The target is a PqqD family protein from Bacteroidales, or possibly one domain of it: MKIADGFKLREICGEYVVVPEDARLVNFNKMLSLNGTAAFLWKSVCDKEFELDTLADLLVEEYEIDRKIALSDARALLDKWIEIGVIVD

The starting design is a 75-residue minibinder: SNPLSYFAQATFFPKSPEALAYVIREYYAPYIEEELKKKSPEEVIKEMLKKFPPKSKDVVREATKEVIEKALARQ

In silico complex, binder last:
């Protein structure tokens, strides 16, 4: 899977926000705000093909947490990315 | 449920009033301006208020009013 073209991550007033490159083409009913850890994952995979395990492995490597916990957090994050419509196959 | 299960988090919409106001002014302005061609300012504000959580309504109203005033001043 990969992050769709046309979305970028911005730091806005101390928050990381996923914004469309063209504001006229986005569904304004939802706009994703990421914490620093989620922003790190976004930046790491935004131009790549990846899987759930890719996200979990990045969390384990960067934060040295248990892989079962990393998988749980990665799944929850990925489910939100899918819900907002930023994930494509 | 466990203290480490929440390292990577996402929420809908910016939490801070400042970030939300900035997003409305910067990214919702084209939508607001297009709606003003078809609807009154009051109707546009009502539409914007529907898009955001109830706790954000004051910020959404104020930021939307600022965009409307700026757009009408250019005409």
């Amino acid at each position: 899977m990969k992050i769709a073209d046309g979305f970028k991550l911005r730091e806005i007033c101390g928050e990381y926000v996923v914004v469309p490159e063209d504001a006229r083409l986005v569904n304004f009913n939802k706009m994703l705000s990421l914490n620093g850890t989620a922003a790190f994952l976004w930046k790491s995979v935004c131009d790549k093909e990846f899987e759930l395990d890719t996200l979990a492995d990045l969390l384990v490597e960067e934060y040295e947490i248990d892989r079962k916990i990393a998988l749980s957090d990665a799944r929850a994050l990925l489910d939100k990315w899918i819900e907002i419509g930023v994930i494509v196959d | 449920s466990n203290p480490l299960s929440y390292f990577a988090q996402a929420t809908f919409f910016p939490k801070s009033p400042e970030a939300l106001a900035y997003v409305i002014r910067e990214y919702y302005a084209p939508y607001i301006e297009e709606e003003l061609k078809k609807k009154s300012p009051e109707e546009v504000i009502k539409e914007m208020l529907k898009k955001f959580p109830p706790k954000s309504k004051d910020v959404v109203r104020e930021a939307t009013k600022e965009v409307i005033e700026k757009a009408l001043a250019r005409q």

The binder lays a loop and short strand along the target's Met31 to Ala38, while its first helix covers the target's Arg10, Ile12, Val19 and Phe28. All structures, and all verdicts on whether binding rises, falls or holds, are computed rather than measured. Each design is built on the running best and compared with it.

The predicted outcome for changing the binder's phenylalanine 7 to proline and phenylalanine 12 to leucine is a gain. In the loop, Pro7 keeps a backbone hydrogen bond to target Asn35 but gives up those to Thr37 and Asp73, while binder Ser5 picks up bonds nearby. On the strand, Leu12 trades the ring's contacts around target Leu32 and Ile84 for Asn29. Neither change can be credited alone, and both carry forward.

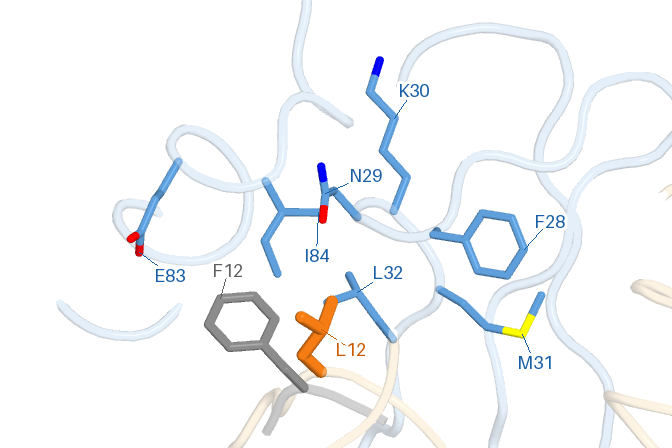
Phenylalanine 12 to leucine near target Asn29, Leu32 and Ile84, with the old side chain gray, the new one orange and target residues blue. The close-ups each come from a single predicted structure, whose polar contacts are dashed; the text follows the consensus of the predictions, so the two can differ.

With phenylalanine 13 to aspartate, glutamate 18 to serine and alanine 19 to isoleucine, predicted binding strength shrinks. The binder can no longer be placed reliably. Phe13 had rested against target Phe28, a greasy neighbor that may suit a carboxylate poorly, though the two helix changes could also be responsible.

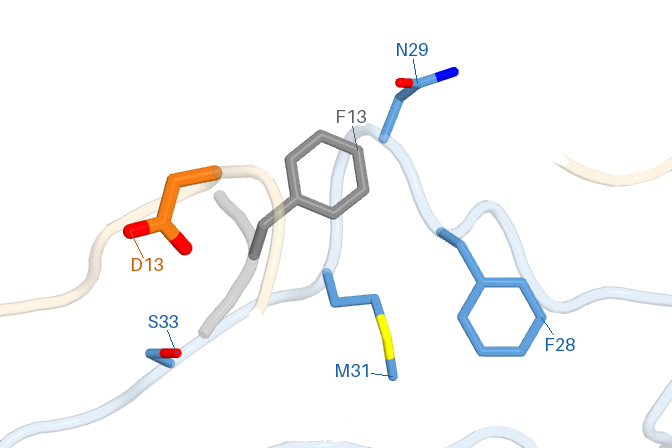
Phenylalanine 13 to aspartate, with target Phe28 and Met31.

Tyrosine 28 to leucine is flagged as a predicted affinity gain. From the first helix, leucine reaches the same target residues as tyrosine: Val26, Phe28 and Met31. Binder Phe13 and Pro14 also settle against Met31, so a smaller, purely nonpolar side chain may let this hydrophobic cluster fit together better. Leu28 joins the running best.

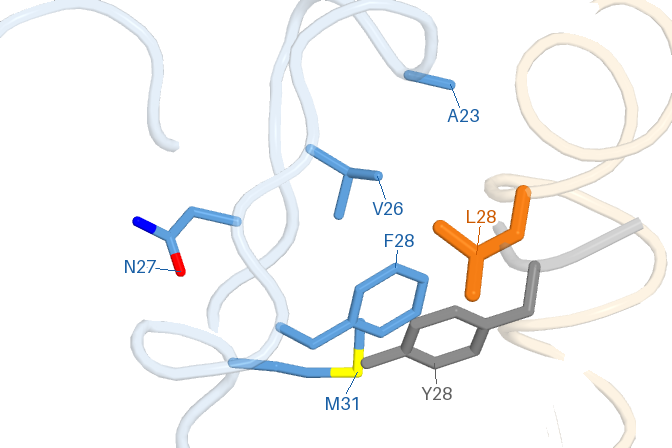
Tyrosine 28 to leucine, with target Val26, Phe28 and Met31.

For leucine 12 to methionine, phenylalanine 13 to isoleucine and proline 14 to isoleucine, the computed call is that binding is sharply down. Met12 shifts toward target Glu83 and Ile84, and Ile14 keeps proline's partners. Ile13 only grazes the target and loses the backbone hydrogen bond with its Met31, which may loosen the end of the strand.

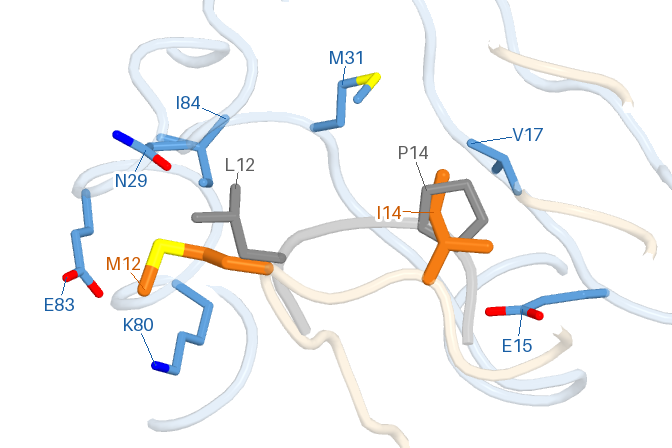
Leucine 12 to methionine and proline 14 to isoleucine, with target Val17, Met31, Glu83 and Ile84.

The predicted result of glutamine 9 to arginine, leucine 12 to alanine and tyrosine 31 to valine is a loss. Arg9 preserves the backbone bonds to target Asn35, but Ala12 makes little contact, and Val31 leaves target Val26 for Ala23 and Arg24 while retaining Phe28. The backbone bond between binder Phe13 and target Met31 disappears again.

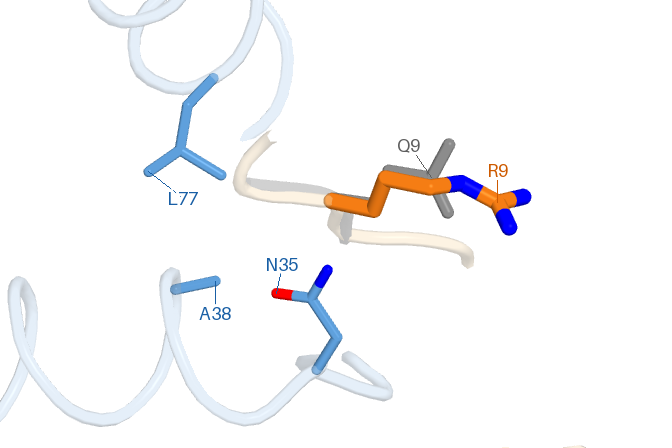
Glutamine 9 to arginine, with target Asn35, Ala38 and Leu77.

For the phenylalanine 13 to tyrosine and alanine 19 to asparagine variant, modelled binding weakens. Tyr13 keeps its hold on target Met31 and adds Glu15, Val17 and Ser33, while Asn19 moves from target Glu15 to Cys13. Binder Pro14 loses target Val17, so the tyrosine may be displacing a neighbor.

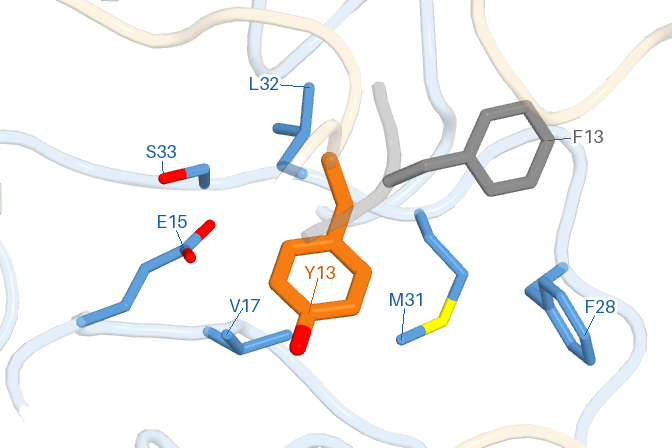
Phenylalanine 13 to tyrosine, with target Glu15, Val17, Met31 and Ser33.

Leucine 12 to glutamate with tyrosine 31 to arginine is flagged as a large predicted affinity loss. Glu12 forms a salt bridge with target Lys80 but also sits near the like-charged Glu83, which may cancel the benefit. Arg31 keeps target Phe28 and loses Val26, and the backbone bond to target Met31 breaks.

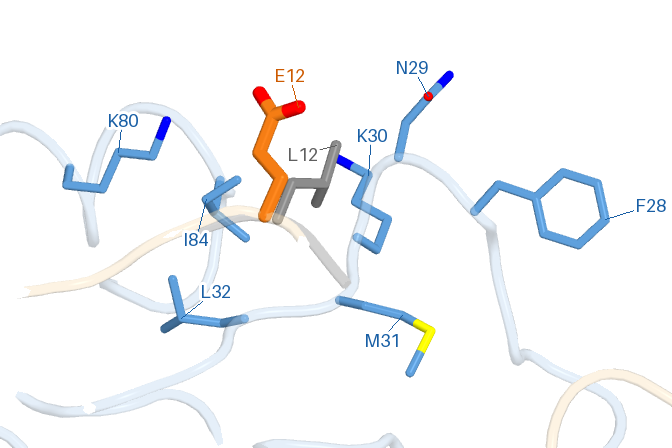
Leucine 12 to glutamate, with target Asn29, Lys80 and Ile84.

The call for tyrosine 31 to serine alone is that predicted binding is far down. Tyrosine spans target Val26 and Phe28 from the first helix, whereas serine reaches only Phe28, and distant contacts of binder Leu4 and Ala8 vanish too. Valine and arginine also missed Val26, suggesting that the broad ring helps seat the binder.

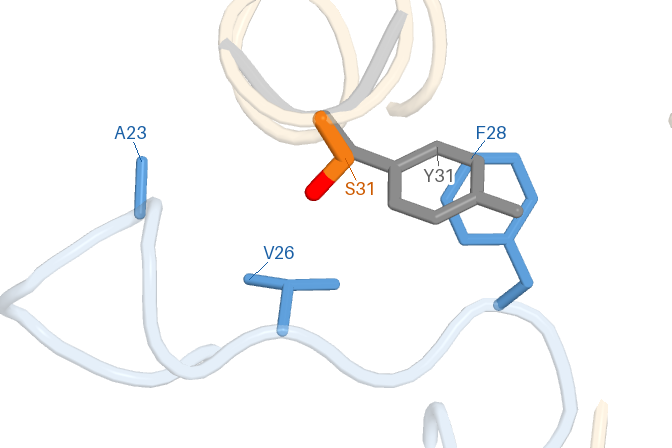
Tyrosine 31 to serine, with target Val26 and Phe28 and the old binder overlaid on the new pose.

The computed outcome for alanine 8 to leucine is a large loss. This loop alanine nestles among target Thr37, Ala38 and Leu77, and leucine extends to Leu41, Leu59 and Asp73 as well. Binder Tyr6 meanwhile loses target Tyr63. A longer contact list can mislead: the pocket probably lacks room for the extra bulk.

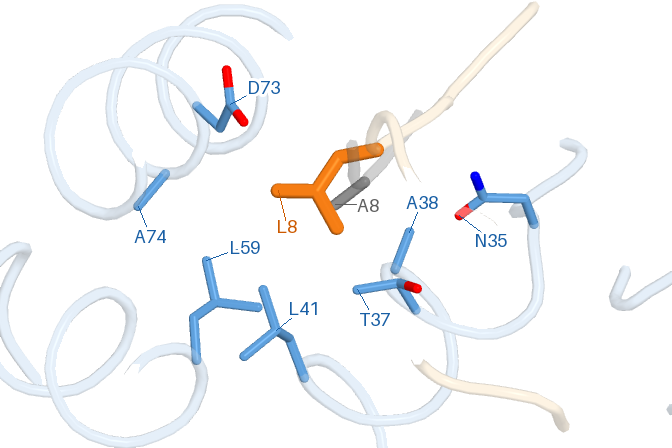
Alanine 8 to leucine, with target Thr37, Ala38, Leu41, Leu59 and Asp73.

With tyrosine 6 to histidine, alanine 10 to glutamate and proline 14 to tyrosine, predicted binding collapses, and no dependable pose emerges. Tyr6 had lain against target Thr37, Tyr63 and Ile65 and hydrogen-bonded to Asp73. Ala10 had lightly brushed target Leu34 and Trp81, and Pro14 had met Val17 and Met31. Disturbing any of these could explain the result.

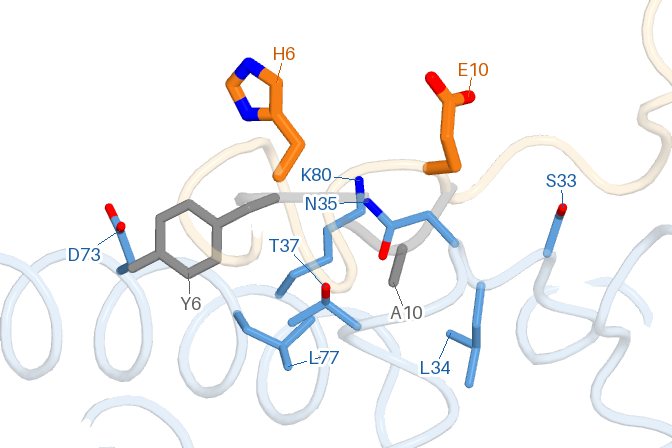
Tyrosine 6 to histidine and alanine 10 to glutamate, overlaid on the earlier pose with target Leu34, Thr37, Asp73 and Lys80.

The flag on glutamine 9 to leucine with proline 14 to asparagine is a severe predicted affinity loss. The binder's placement is again uncertain. Gln9 had bonded to target Asn35 through its backbone, which leucine could in principle also do, so suspicion leans toward the polar, more flexible replacement for proline.

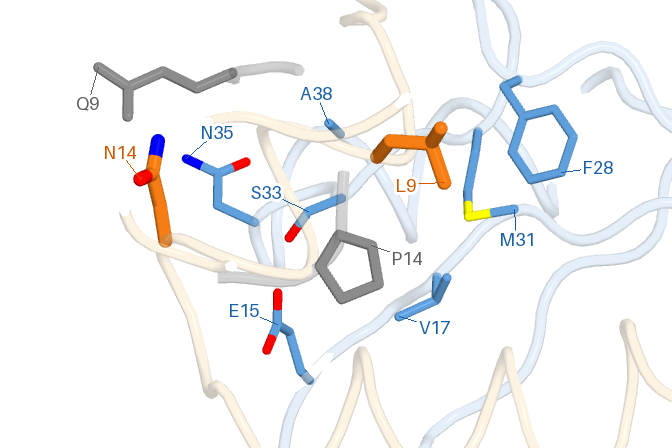
Glutamine 9 to leucine and proline 14 to asparagine, overlaid on the earlier pose with target Val17, Met31 and Asn35.

For proline 14 to phenylalanine alone, the call is that modelled binding is steeply down. Phenylalanine retains target Val17 and Met31 and adds Glu15, yet binder Leu4, Ala8 and Leu12 lose contacts. Every replacement here, polar or greasy, appears in a much poorer design, suggesting that proline's ring shapes the loop leaving the strand.

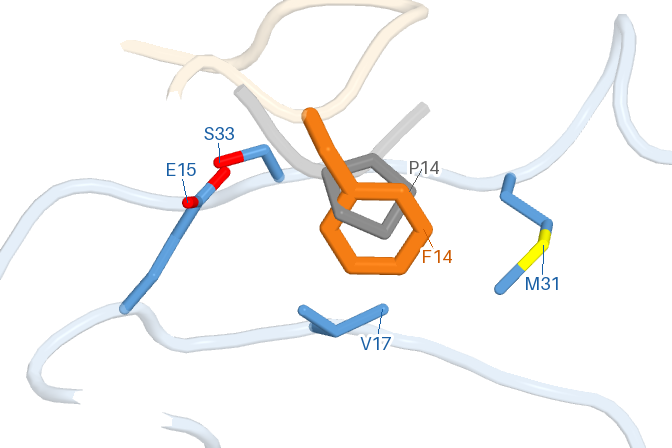
Proline 14 to phenylalanine, with target Glu15, Val17 and Met31.

The predicted outcome for leucine 4 to phenylalanine is a wash. Near the binder's N-terminus, the ring keeps leucine's contact with target Gly36 and drops Tyr63, with nothing else shifting. This edge position seems tolerant, and the running best keeps leucine.

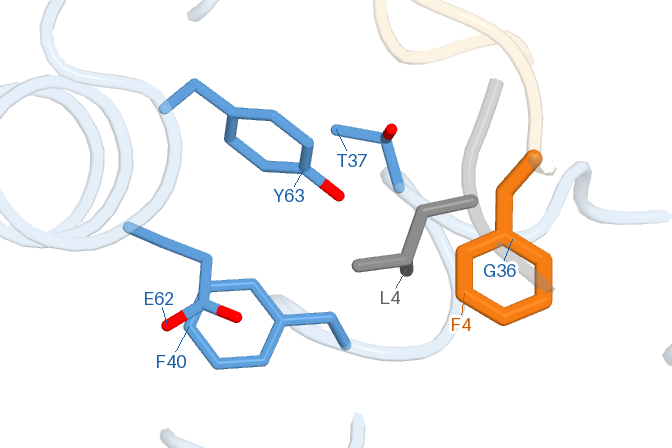
Leucine 4 to phenylalanine, with target Gly36 and Tyr63.

For the lysine 51 to tyrosine variant, the expected strength of binding falls. Both side chains touch target Phe28 from the second helix, but binder Pro14 and Val23 now lose target Met31, and binder Tyr27 loses target Ile12. The added ring may push the neighboring interface out of position.

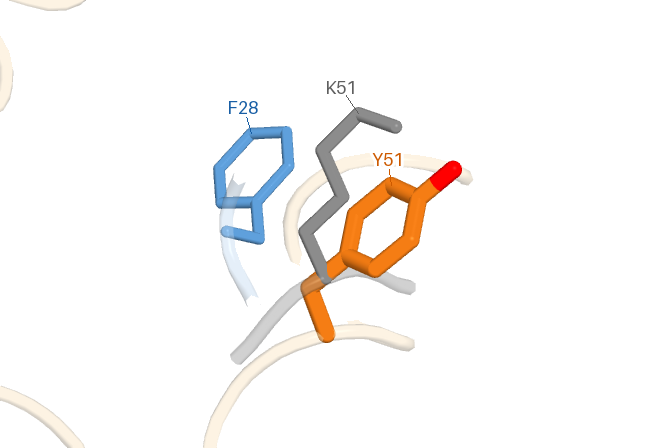
Lysine 51 to tyrosine, with target Phe28.

Glutamine 9 to glycine with leucine 12 to tyrosine is flagged as a large predicted affinity loss. Gly9 keeps the backbone bonds to target Asn35, and Tyr12 exchanges Asn29 for Lys30, Leu32 and a hydrogen bond to Glu83. However, binder Ala8 loses target Leu77 and binder Leu28 loses target Met31. Glycine's flexibility or tyrosine's bulk could be the cause.

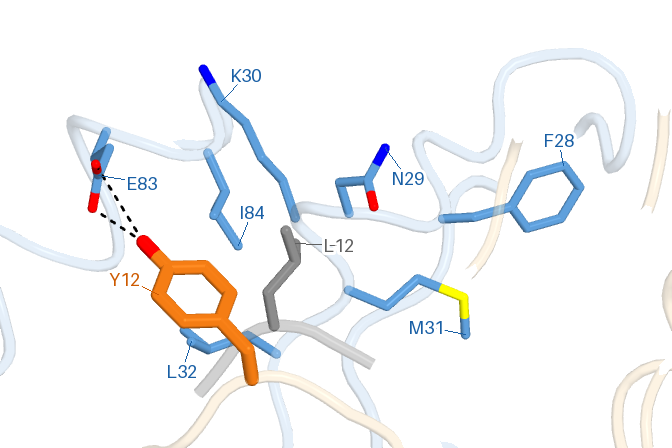
Leucine 12 to tyrosine, with target Lys30, Leu32 and Glu83.

The call for tyrosine 6 to phenylalanine, alanine 10 to serine and proline 14 to leucine is that predicted binding is far down. No trustworthy complex forms. Phe6 lacks the hydroxyl that can bond to target Asp73, but replacing Pro14 has already proved costly alone, so the hydroxyl's value remains unsettled.

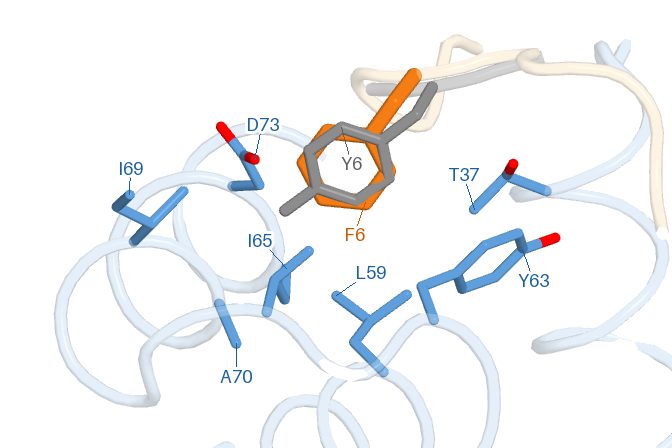
Tyrosine 6 to phenylalanine, with target Thr37, Tyr63, Ile65 and Asp73.

The computed outcome for phenylalanine 13 to histidine, tyrosine 27 to glutamate and lysine 51 to asparagine is a gain. His13 keeps its contacts with target Met31 and adds a hydrogen bond to the backbone of Phe28. On the first helix, Glu27 gives up target Ile12 but replaces a hydrogen bond to Arg10 with salt bridges to Lys8 and Arg10. Asn51 still touches target Phe28. Better polar pairing plausibly helps, though no change is isolated, and all three carry forward.

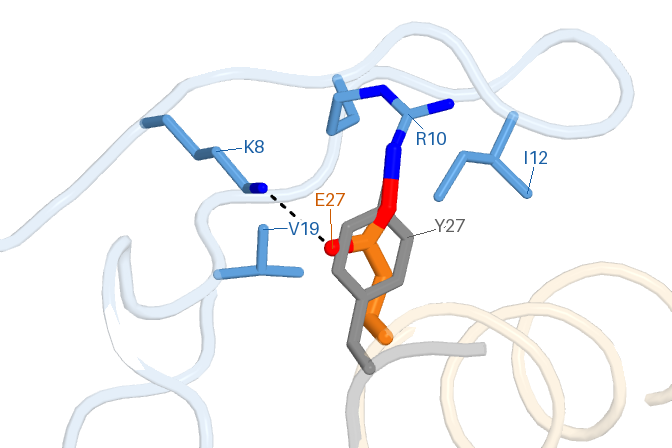
Tyrosine 27 to glutamate, with target Lys8, Arg10, Ile12 and Val19.

With lysine 15 to leucine, predicted binding strength drops sharply. Lys15 makes a backbone hydrogen bond to target Glu15, which leucine abandons for contact with Val17 and Met31. Binder His13 also loses its bond to target Phe28. The greasy side chain may pull the loop out of shape, and it removes a positive charge near the glutamate.

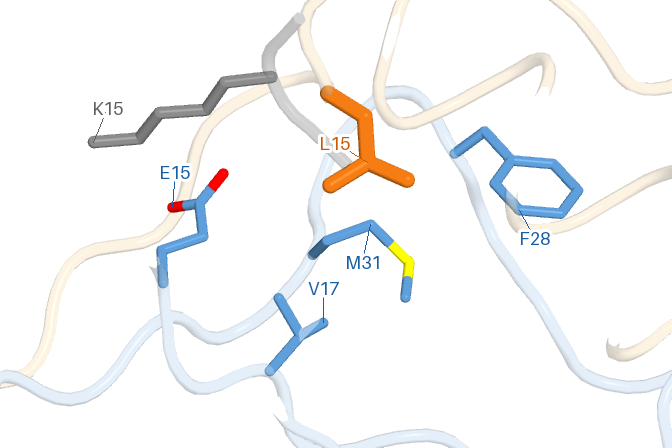
Lysine 15 to leucine, with target Glu15, Val17 and Met31 and the old binder overlaid on the new pose.

The best design overall carries Pro7, Leu12, His13, Glu27, Leu28 and Asn51, and is predicted, with a confidently modelled interface, to bind far better than the start: SNPLSYPAQATLHPKSPEALAYVIREELAPYIEEELKKKSPEEVIKEMLKNFPPKSKDVVREATKEVIEKALARQ

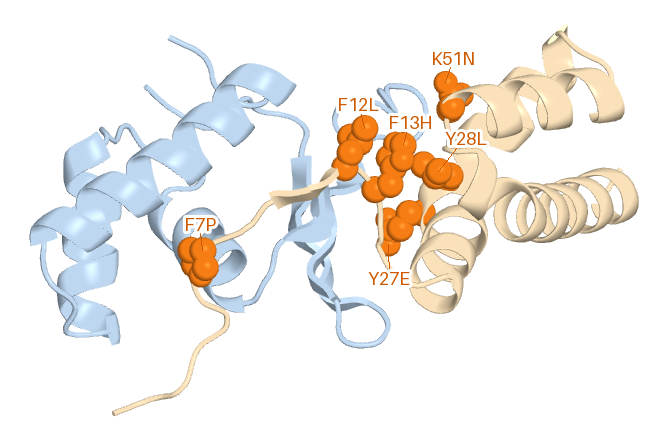
The final complex, with the target pale blue, the binder pale orange and side chains that differ from the start as orange spheres.

The predictions favor a binder whose Gln9, Thr11 and His13 pair backbone to backbone with target Asn35, Ser33 and Met31. Around that spine, they favor a small alanine at binder position 8, proline at 14 and lysine at 15. The target's hydrophobic patch of Val26, Phe28 and Met31 is best met by leucine at 28 and tyrosine's broad ring at 31. With less certainty, because they were changed only in combination, the predictions support tyrosine at 6, proline at 7, leucine at 12, histidine at 13, asparagine at 51 and glutamate at 27, facing target Lys8 and Arg10. They argue against adding bulk at 8, an aromatic ring at 51 or a greasy side chain at 15, against replacing Pro14 or shrinking Tyr31, and against winning new contacts at the expense of the backbone pairing.